# Mutating a helical minibinder against very short patch repair protein

The starting design was a 76-residue minibinder that laid its second and third helices against the very short patch repair protein from Actinomycetes.

Target sequence: MSRQRSKNTAPEVRVRKILHSRGIRFRTDVKLEADLRTRADIAWRQLGLAIFIDGCFWHGCPEHATRPAANADWWARKLDNNVERDRQTDAVLRGRGWMVRRYWEHECADSVADDISSVINLLRLRPDRP

Starting binder: SEAERREIEAAFRRAFARRPETEDEFDRHMKAIEKRFGPLVIALGDPELIEAFLQAMIEGMQRFEEDQARRRRAAR

In silico complex, binder last:
Amino acid sequence: MSRQRSKNTAPEVRVRKILHSRGIRFRTDVKLEADLRTRADIAWRQLGLAIFIDGCFWHGCPEHATRPAANADWWARKLDNNVERDRQTDAVLRGRGWMVRRYWEHECADSVADDISSVINLLRLRPDRP
Amino acid sequence: SEAERREIEAAFRRAFARRPETEDEFDRHMKAIEKRFGPLVIALGDPELIEAFLQAMIEGMQRFEEDQARRRRAAR
Repeated sequence: MSRQRSKNTAPEVRVRKILHSRGIRFRTDVKLEADLRTRADIAWRQLGLAIFIDGCFWHGCPEHATRPAANADWWARKLDNNVERDRQTDAVLRGRGWMVRRYWEHECADSVADDISSVINLLRLRPDRP
Repeated sequence: SEAERREIEAAFRRAFARRPETEDEFDRHMKAIEKRFGPLVIALGDPELIEAFLQAMIEGMQRFEEDQARRRRAAR
């Protein structure tokens, strides 16, 4: 419950707590486009910023990818499909003007929050016109 | 502790036992379980717990695919 025990807290929750402590308001579990099923973990519609925090098992993390004892080829195919689906989704979102950032859940929450804060600051300093 | 690890495994097995009916529900269900348990399972670093989590996930995916195949056959 204390900050010294935060490694047992879900990394996404830790990222959100850090952003909140910095006075950064955000929305979670955001449906980005009416015709897309994709939901961003954290988003800012006014900035056009969408954040995905990817789980290490479901998205094929290179550090934590595990070969199962059974169904290894089936699992590998499913991971490849998930990765390709993410790529296609990101391309569609970017084509519609979204800034898309993906982080692994194993990444340090402080580092992730720092990177998100930097992107927000950059987007806020951009003029409305290109 | 070993008791904490057994409790974690029981919890995620209960979570994976639910049977979503649509692809959207399934995607959200699997994402929610991985968000809740994945980082903790990795942080504990127990190879047996990691394998158990992965196998429960695979079983949930295969069960959903089987359920969807049955629905398609019934719709013909």

Helix 2 supplied salt bridges to the target's Glu12, Arg37, Asp41 and Arg85. Helix 3 leaned on the target's loop around Pro68 and on its Trp74 and Trp75, and both helices met the target's Phe57 and Trp58. All structures here were computed, so every binding effect is a prediction rather than a measurement.

## Step 1: arginine 14 to alanine, glutamate 34 to aspartate

The binder's Arg14, on helix 1, had no lasting target contact. Its Glu34, on helix 2, lay against target Gly55, Phe57 and Trp58, hydrogen bonding to the backbone from Cys56 to Trp58. Introducing the pair improved predicted binding, and this became the working design.

Asp34 kept the packing and all but the Cys56 bond, while binder Lys35 gained a bond to the target's Ile53 backbone. The shorter acid may have seated the helix better, although I could not exclude a contribution from Ala14.

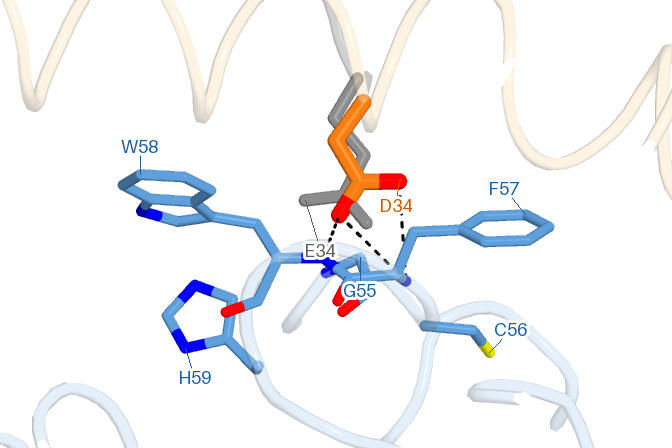
Glutamate 34 to aspartate, with the old side chain gray, the new one orange and target residues Gly55 to His59 blue. In every panel, a dashed line is a polar contact in that particular model; only those that persist from model to model count as bonds in the text.

## Step 2: methionine 57 to tryptophan, isoleucine 58 to serine

On helix 3, Met57 touched target Phe57, Trp58 and Trp75, and Ile58 nestled among target Pro68, Asn71, Trp74 and Trp75. Within the binder, these changes sharply decreased predicted affinity.

The tryptophan kept methionine's partners, but serine only grazed target Ala70 and Trp75. Lost hydrophobic packing was a likely cost, perhaps compounded by the bulky indole next door.

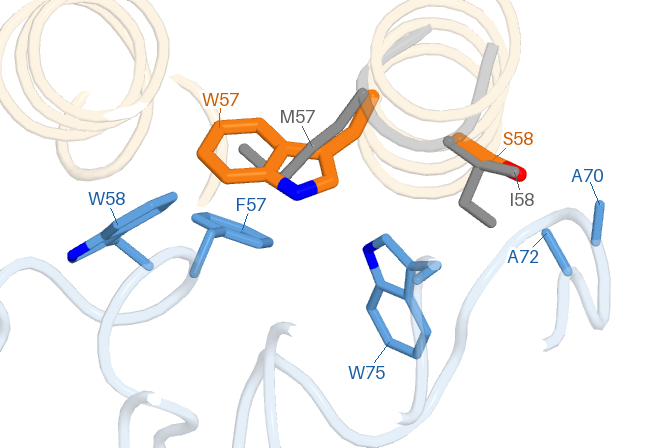
Methionine 57 to tryptophan and isoleucine 58 to serine near target Phe57, Trp58 and Trp75, with the old binder overlaid on the new pose.

## Step 3: aspartate 27 to threonine, glycine 38 to glutamine

Binder Asp27 hydrogen bonded to target Trp58 and paired with target Arg85, while Gly38 just brushed target Phe57. For the complex, this variant was predicted to be strongly affinity-reducing.

The binder could not be placed reliably. Threonine removed a charge and glutamine may have crowded the target, but neither idea could be checked against contacts.

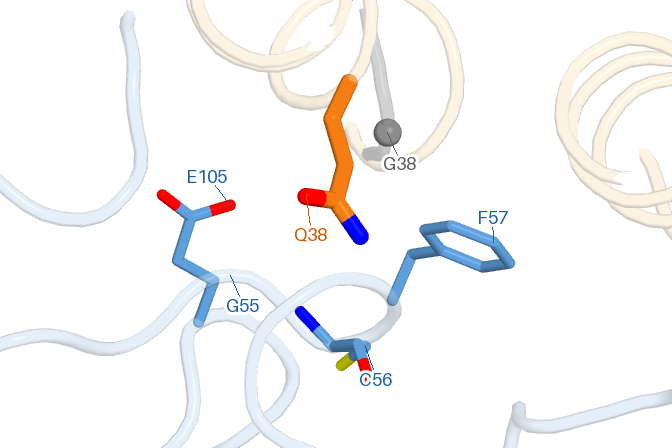
Glycine 38 to glutamine beside target Gly55, Cys56, Phe57 and Glu105.

## Step 4: lysine 31 to isoleucine, isoleucine 50 to phenylalanine

Binder Lys31 rested on target Trp58, and Ile50 skimmed target Phe57 and Thr66. Making both mutations brought a decline in modelled binding.

Ile31 still met target Trp58, and Phe50 reached target Phe57 and His64. However, binder Arg28 lost its salt bridge to target Asp29, and binder Gln55 its bond to target Asn71. The added packing apparently did not repay those polar losses.

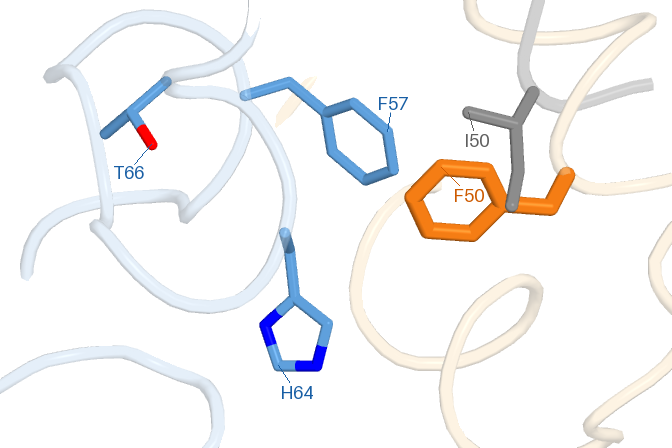
Isoleucine 50 to phenylalanine with target Phe57, His64 and Thr66.

## Step 5: glutamine 55 to methionine, methionine 57 to valine

Binder Gln55 hydrogen bonded to the target's Asn71 and Ala70 backbone, while Met57 spanned target Phe57, Trp58 and Trp75. Together the changes greatly lowered the binder's computed affinity.

Met55 hardly reached the target's loop, and Val57 held only target Trp75. Valine was probably too short to bridge the rings, and methionine could not replace the amide's hydrogen bonds.

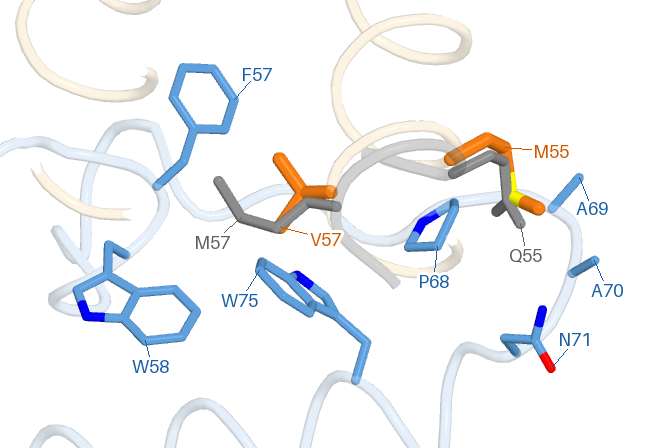
Glutamine 55 to methionine and methionine 57 to valine among target Phe57, Trp58, Ala70, Asn71 and Trp75.

## Step 6: aspartate 34 to tryptophan, methionine 61 to tyrosine

Binder Asp34 bonded to the backbone of target Phe57 and Trp58, and Met61 lay against target Trp58, Trp74 and Lys78. In the modelled complex, this variant carried a large affinity penalty.

The binder shifted. Trp34 touched those same aromatic residues without the backbone bonds, Tyr61 lost target Trp58, and binder Asp27 parted from target Arg85. The larger rings probably did not fit the earlier seating.

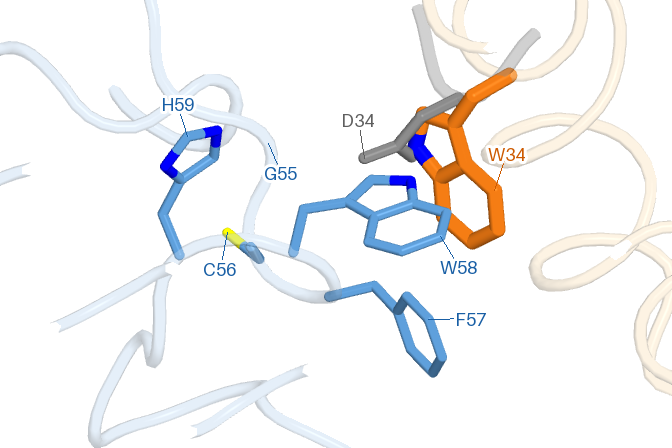
Aspartate 34 to tryptophan against target Gly55 to His59.

## Step 7: aspartate 24 to asparagine, aspartate 34 to glutamate

Binder Asp24 leaned on target Arg37, and Asp34 held the target backbone at Phe57 and Trp58. Introducing the amide and restoring glutamate gave weaker predicted binding.

Asn24 hydrogen bonded to target Arg37, and Glu34 regained target Cys56. Yet the binder's Lys35 lost target Ile53, and its Asp27 traded target Arg85 for Arg37. As in step 1, the shorter acid seemed to suit position 34, though neither step isolated it.

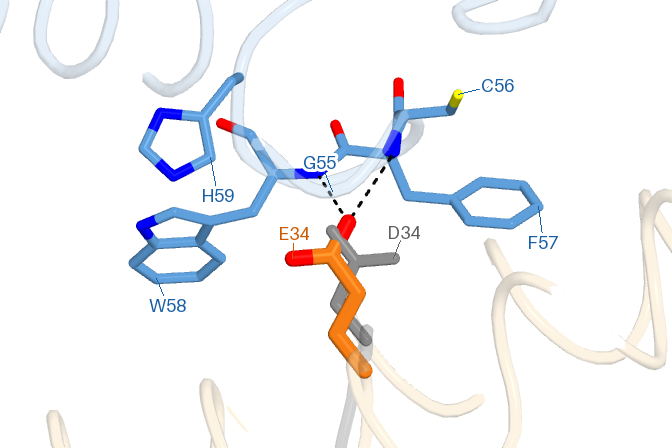
Aspartate 34 to glutamate alongside target Cys56, Phe57 and Trp58.

## Step 8: glycine 38 to tryptophan, glutamine 55 to asparagine

Binder Gly38 sat at the edge of target Phe57, and Gln55 bonded to target Ala70 and Asn71. These changes severely reduced the binder's expected affinity.

No dependable binding arrangement emerged. Glutamine at 38 had accompanied the same result, so I suspected there was little room for a large side chain, though each variant carried a second mutation.

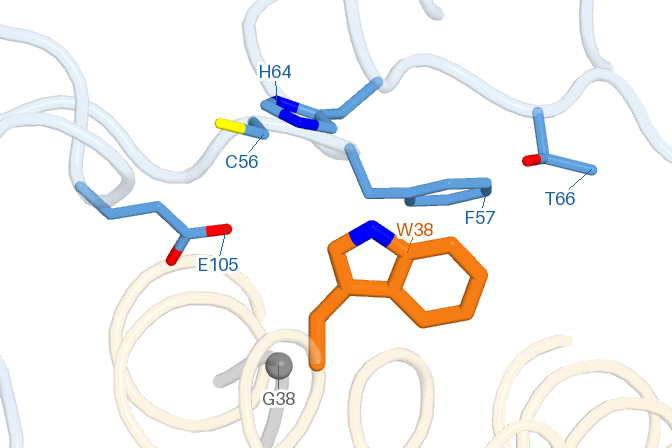
Glycine 38 to tryptophan near target Cys56, Phe57, His64 and Glu105.

## Step 9: lysine 35 to proline, glutamate 65 to glutamine

Binder Lys35 formed salt bridges with target Glu12 and Asp41 and bonded to the target's Ile53 backbone. Binder Glu65 paired with target Lys78. For the complex, the predicted effect was a steep loss of affinity.

The binder's placement became uncertain. Both mutations removed paired charges, and proline, lacking a backbone amide hydrogen, may also have distorted helix 2.

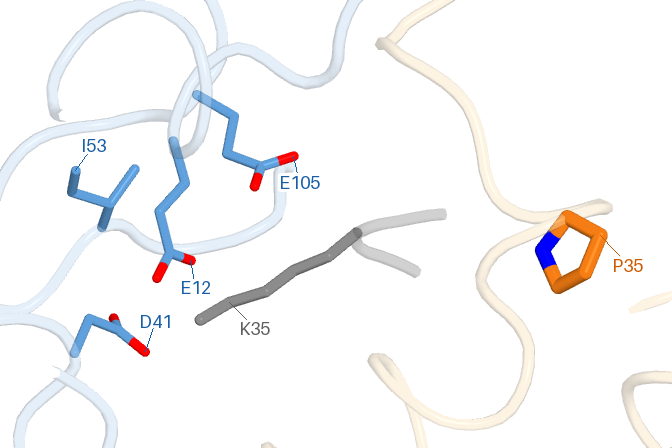
Lysine 35 to proline, overlaid on the earlier pose, with target Glu12, Asp41, Ile53 and Glu105.

## Step 10: glutamate 23 to glutamine, valine 41 to threonine

Binder Glu23 made only glancing contact with target Arg37, as did Val41 with target Phe57. Putting in both mutations produced a drop in computed binding.

The binder moved, with Gln23 bonding to target Lys78, Asn81 and Asn82, and Thr41 to target Glu105. Helix 1 now met the target's aromatic rings, while binder Asp24 and Arg28 lost contacts. The new hydrogen bonds apparently came with a less favorable fit overall.

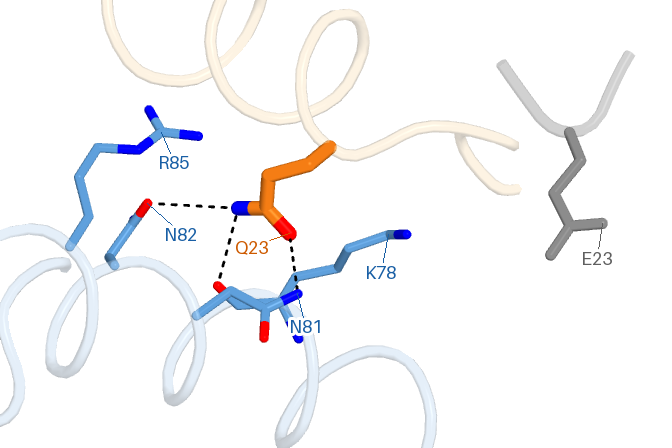
Glutamate 23 to glutamine near target Lys78, Asn81 and Asn82, with the old binder superposed on the new pose.

## Step 11: aspartate 34 to leucine, proline 39 to tryptophan

Binder Asp34 bonded to the target backbone at Phe57 and Trp58, and Pro39 sat against target Pro11. Within the binder, the pair cut predicted affinity drastically.

There was no trustworthy pose to inspect. Leucine's side chain cannot accept hydrogen bonds and tryptophan is far larger than proline, so either could have been responsible.

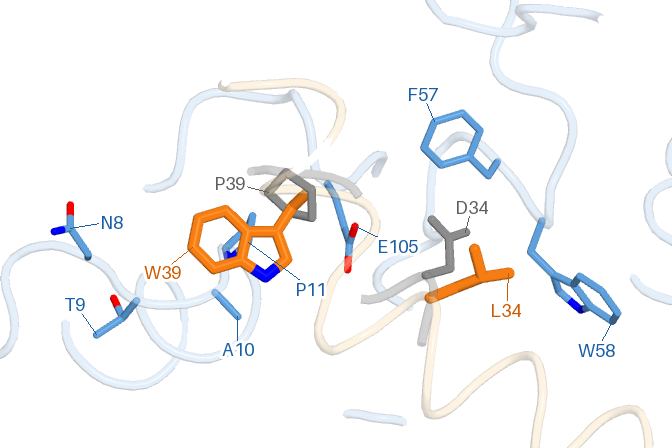
Aspartate 34 to leucine and proline 39 to tryptophan with target Pro11, Phe57, Trp58 and Glu105.

## Step 12: serine 1 to proline, methionine 61 to alanine

The binder's Ser1 had no persistent target contact, whereas its Met61 touched target Trp58, Trp74 and Lys78. In the complex, this variant was predicted to enhance affinity, and it became the working design.

Ala61 still reached the target's tryptophans but not its Lys78, and Pro1 stayed clear of the interface. A small, helix-favoring residue seemed sufficient at 61, but the contacts did not explain the gain.

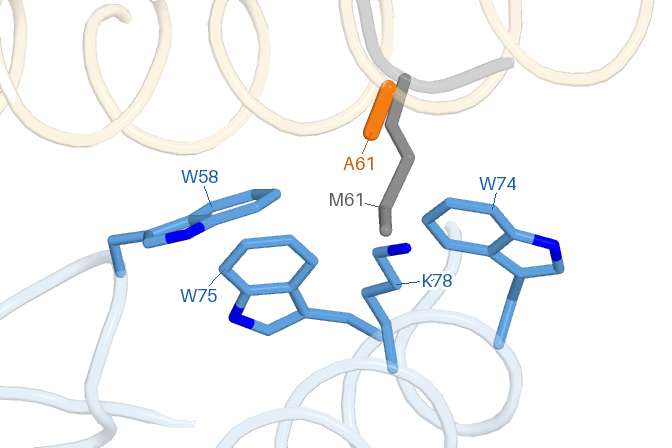
Methionine 61 to alanine among target Trp58, Trp74, Trp75 and Lys78.

## Step 13: arginine 28 to tyrosine, isoleucine 58 to glutamate

Binder Arg28 lightly touched target Arg39, and Ile58 fitted among target Pro68, Asn71, Trp74 and Trp75. Introducing these mutations weakened modelled binding.

Tyr28 found no stable partner. Glu58 hydrogen bonded to target Asn71 and Trp75 but left Trp74, and binder Glu51 lost its hold on target Pro68 and Ala69. The new bonds probably could not pay for putting a charge in a largely nonpolar site.

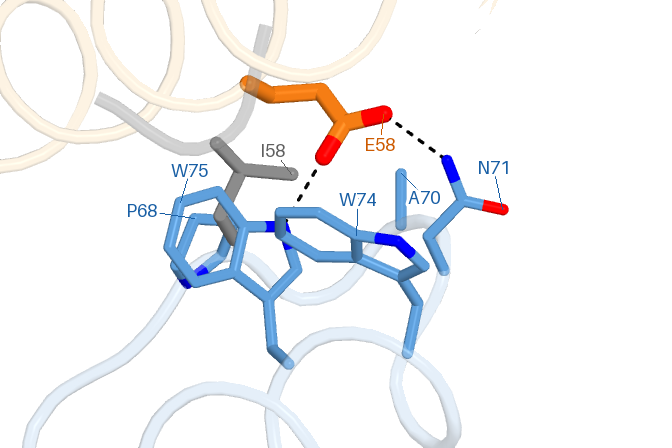
Isoleucine 58 to glutamate with target Pro68, Asn71, Trp74 and Trp75.

## Step 14: leucine 54 to valine, glutamine 62 to glutamate

Binder Leu54 contacted target Pro68 and Trp75, while Gln62 bonded to target Asn71 and lay on target Trp74. The changes decreased the binder's predicted affinity.

Val54 gained target Phe57 but gave up Trp75, Glu62 lost the hydrogen bond, and binder Glu51 again left the target's loop. Valine's shorter reach and the lost polar contacts were both plausible causes.

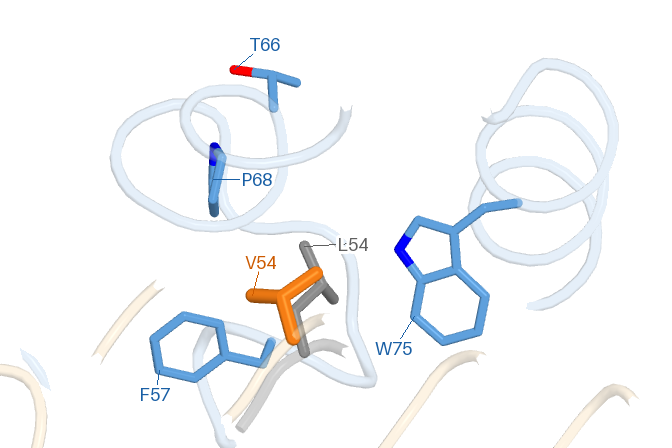
Leucine 54 to valine beside target Phe57, Thr66, Pro68 and Trp75.

## Step 15: isoleucine 50 to leucine, isoleucine 58 to threonine

Binder Ile50 now rested on target Phe57, and Ile58 still met target Pro68, Asn71, Trp74 and Trp75. For the complex, this variant was computed to be strongly affinity-reducing.

Leu50 kept its partner. Thr58 bonded to target Trp75 but lost Pro68 and Trp74, and binder Glu51 came off the loop. As with serine and glutamate, a polar residue seemed a poor substitute at 58.

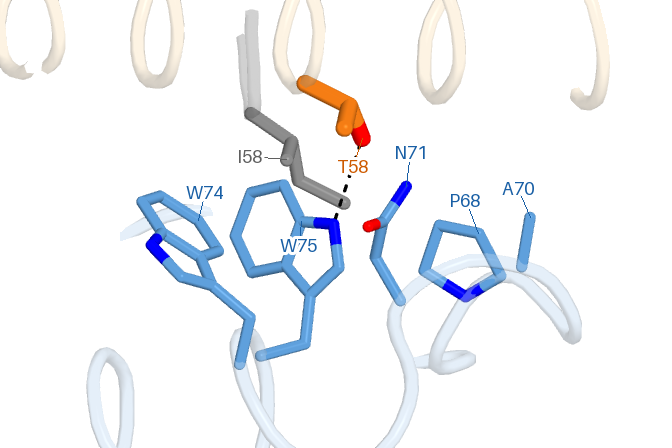
Isoleucine 58 to threonine near target Pro68, Asn71, Trp74 and Trp75.

## Step 16: leucine 54 to isoleucine, glutamate 66 to arginine

Binder Leu54 lay against target Pro68 and Trp75, and Glu66 had no regular target partner. Introducing the pair improved predicted binding, and both mutations were kept.

Ile54 added target Phe57, as valine had, while retaining target Pro68 and Trp75. Binder Asp27 also regained its bond to target Trp58. Isoleucine probably combined useful branching with enough length, though Arg66, still without a partner, could have acted indirectly.

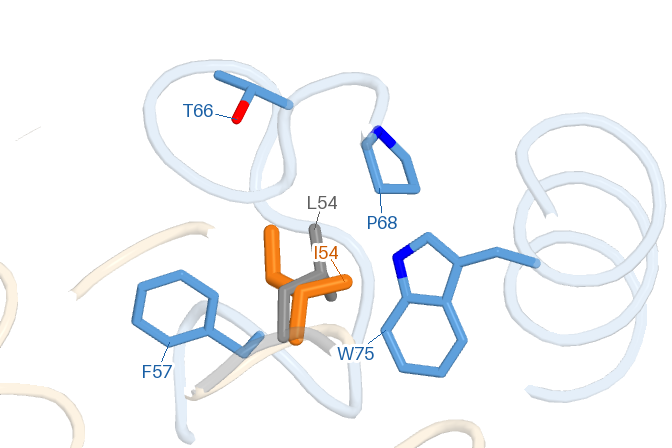
Leucine 54 to isoleucine beside target Phe57, Thr66, Pro68 and Trp75.

## The resulting design and what the target wants

The best design came from step 16 and was predicted to bind far better than the start. It carried serine 1 to proline, arginine 14 to alanine, glutamate 34 to aspartate, leucine 54 to isoleucine, methionine 61 to alanine and glutamate 66 to arginine.

Final binder: PEAERREIEAAFRAAFARRPETEDEFDRHMKAIDKRFGPLVIALGDPELIEAFIQAMIEGAQRFERDQARRRRAAR

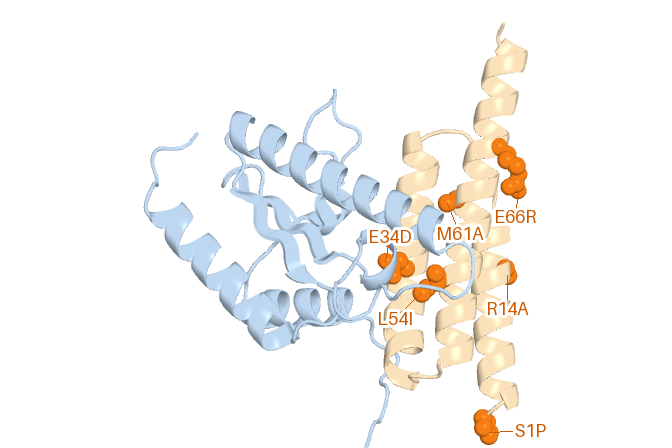
The final complex, with the target pale blue, the binder pale orange and side chains that differ from the start as orange spheres.

The predictions favored a fitted hydrophobic surface over the target's Phe57, Trp58, Pro68, Trp74 and Trp75. On the binder, that meant isoleucine at 54 and 58, flexible methionine at 57 and as little as alanine at 61, supported by Phe26, Met30, Ile42 and Phe53.

Around this core, they favored a short acid at binder position 34 for the target's backbone, lysine at 35 for target Glu12 and Asp41, and acids at 27 and 65 for target Arg85 and Lys78. Binder Glu51 and Gln55 secured the target's backbone at Ala69 and Ala70.

Because mutations came in pairs, each preference remains an inference. On that footing, the predictions argued against polar residues at binder position 58, large side chains at 38, hydrophobic replacements at 34 and proline at 35, and against adding bulk at the expense of established hydrogen bonds and salt bridges.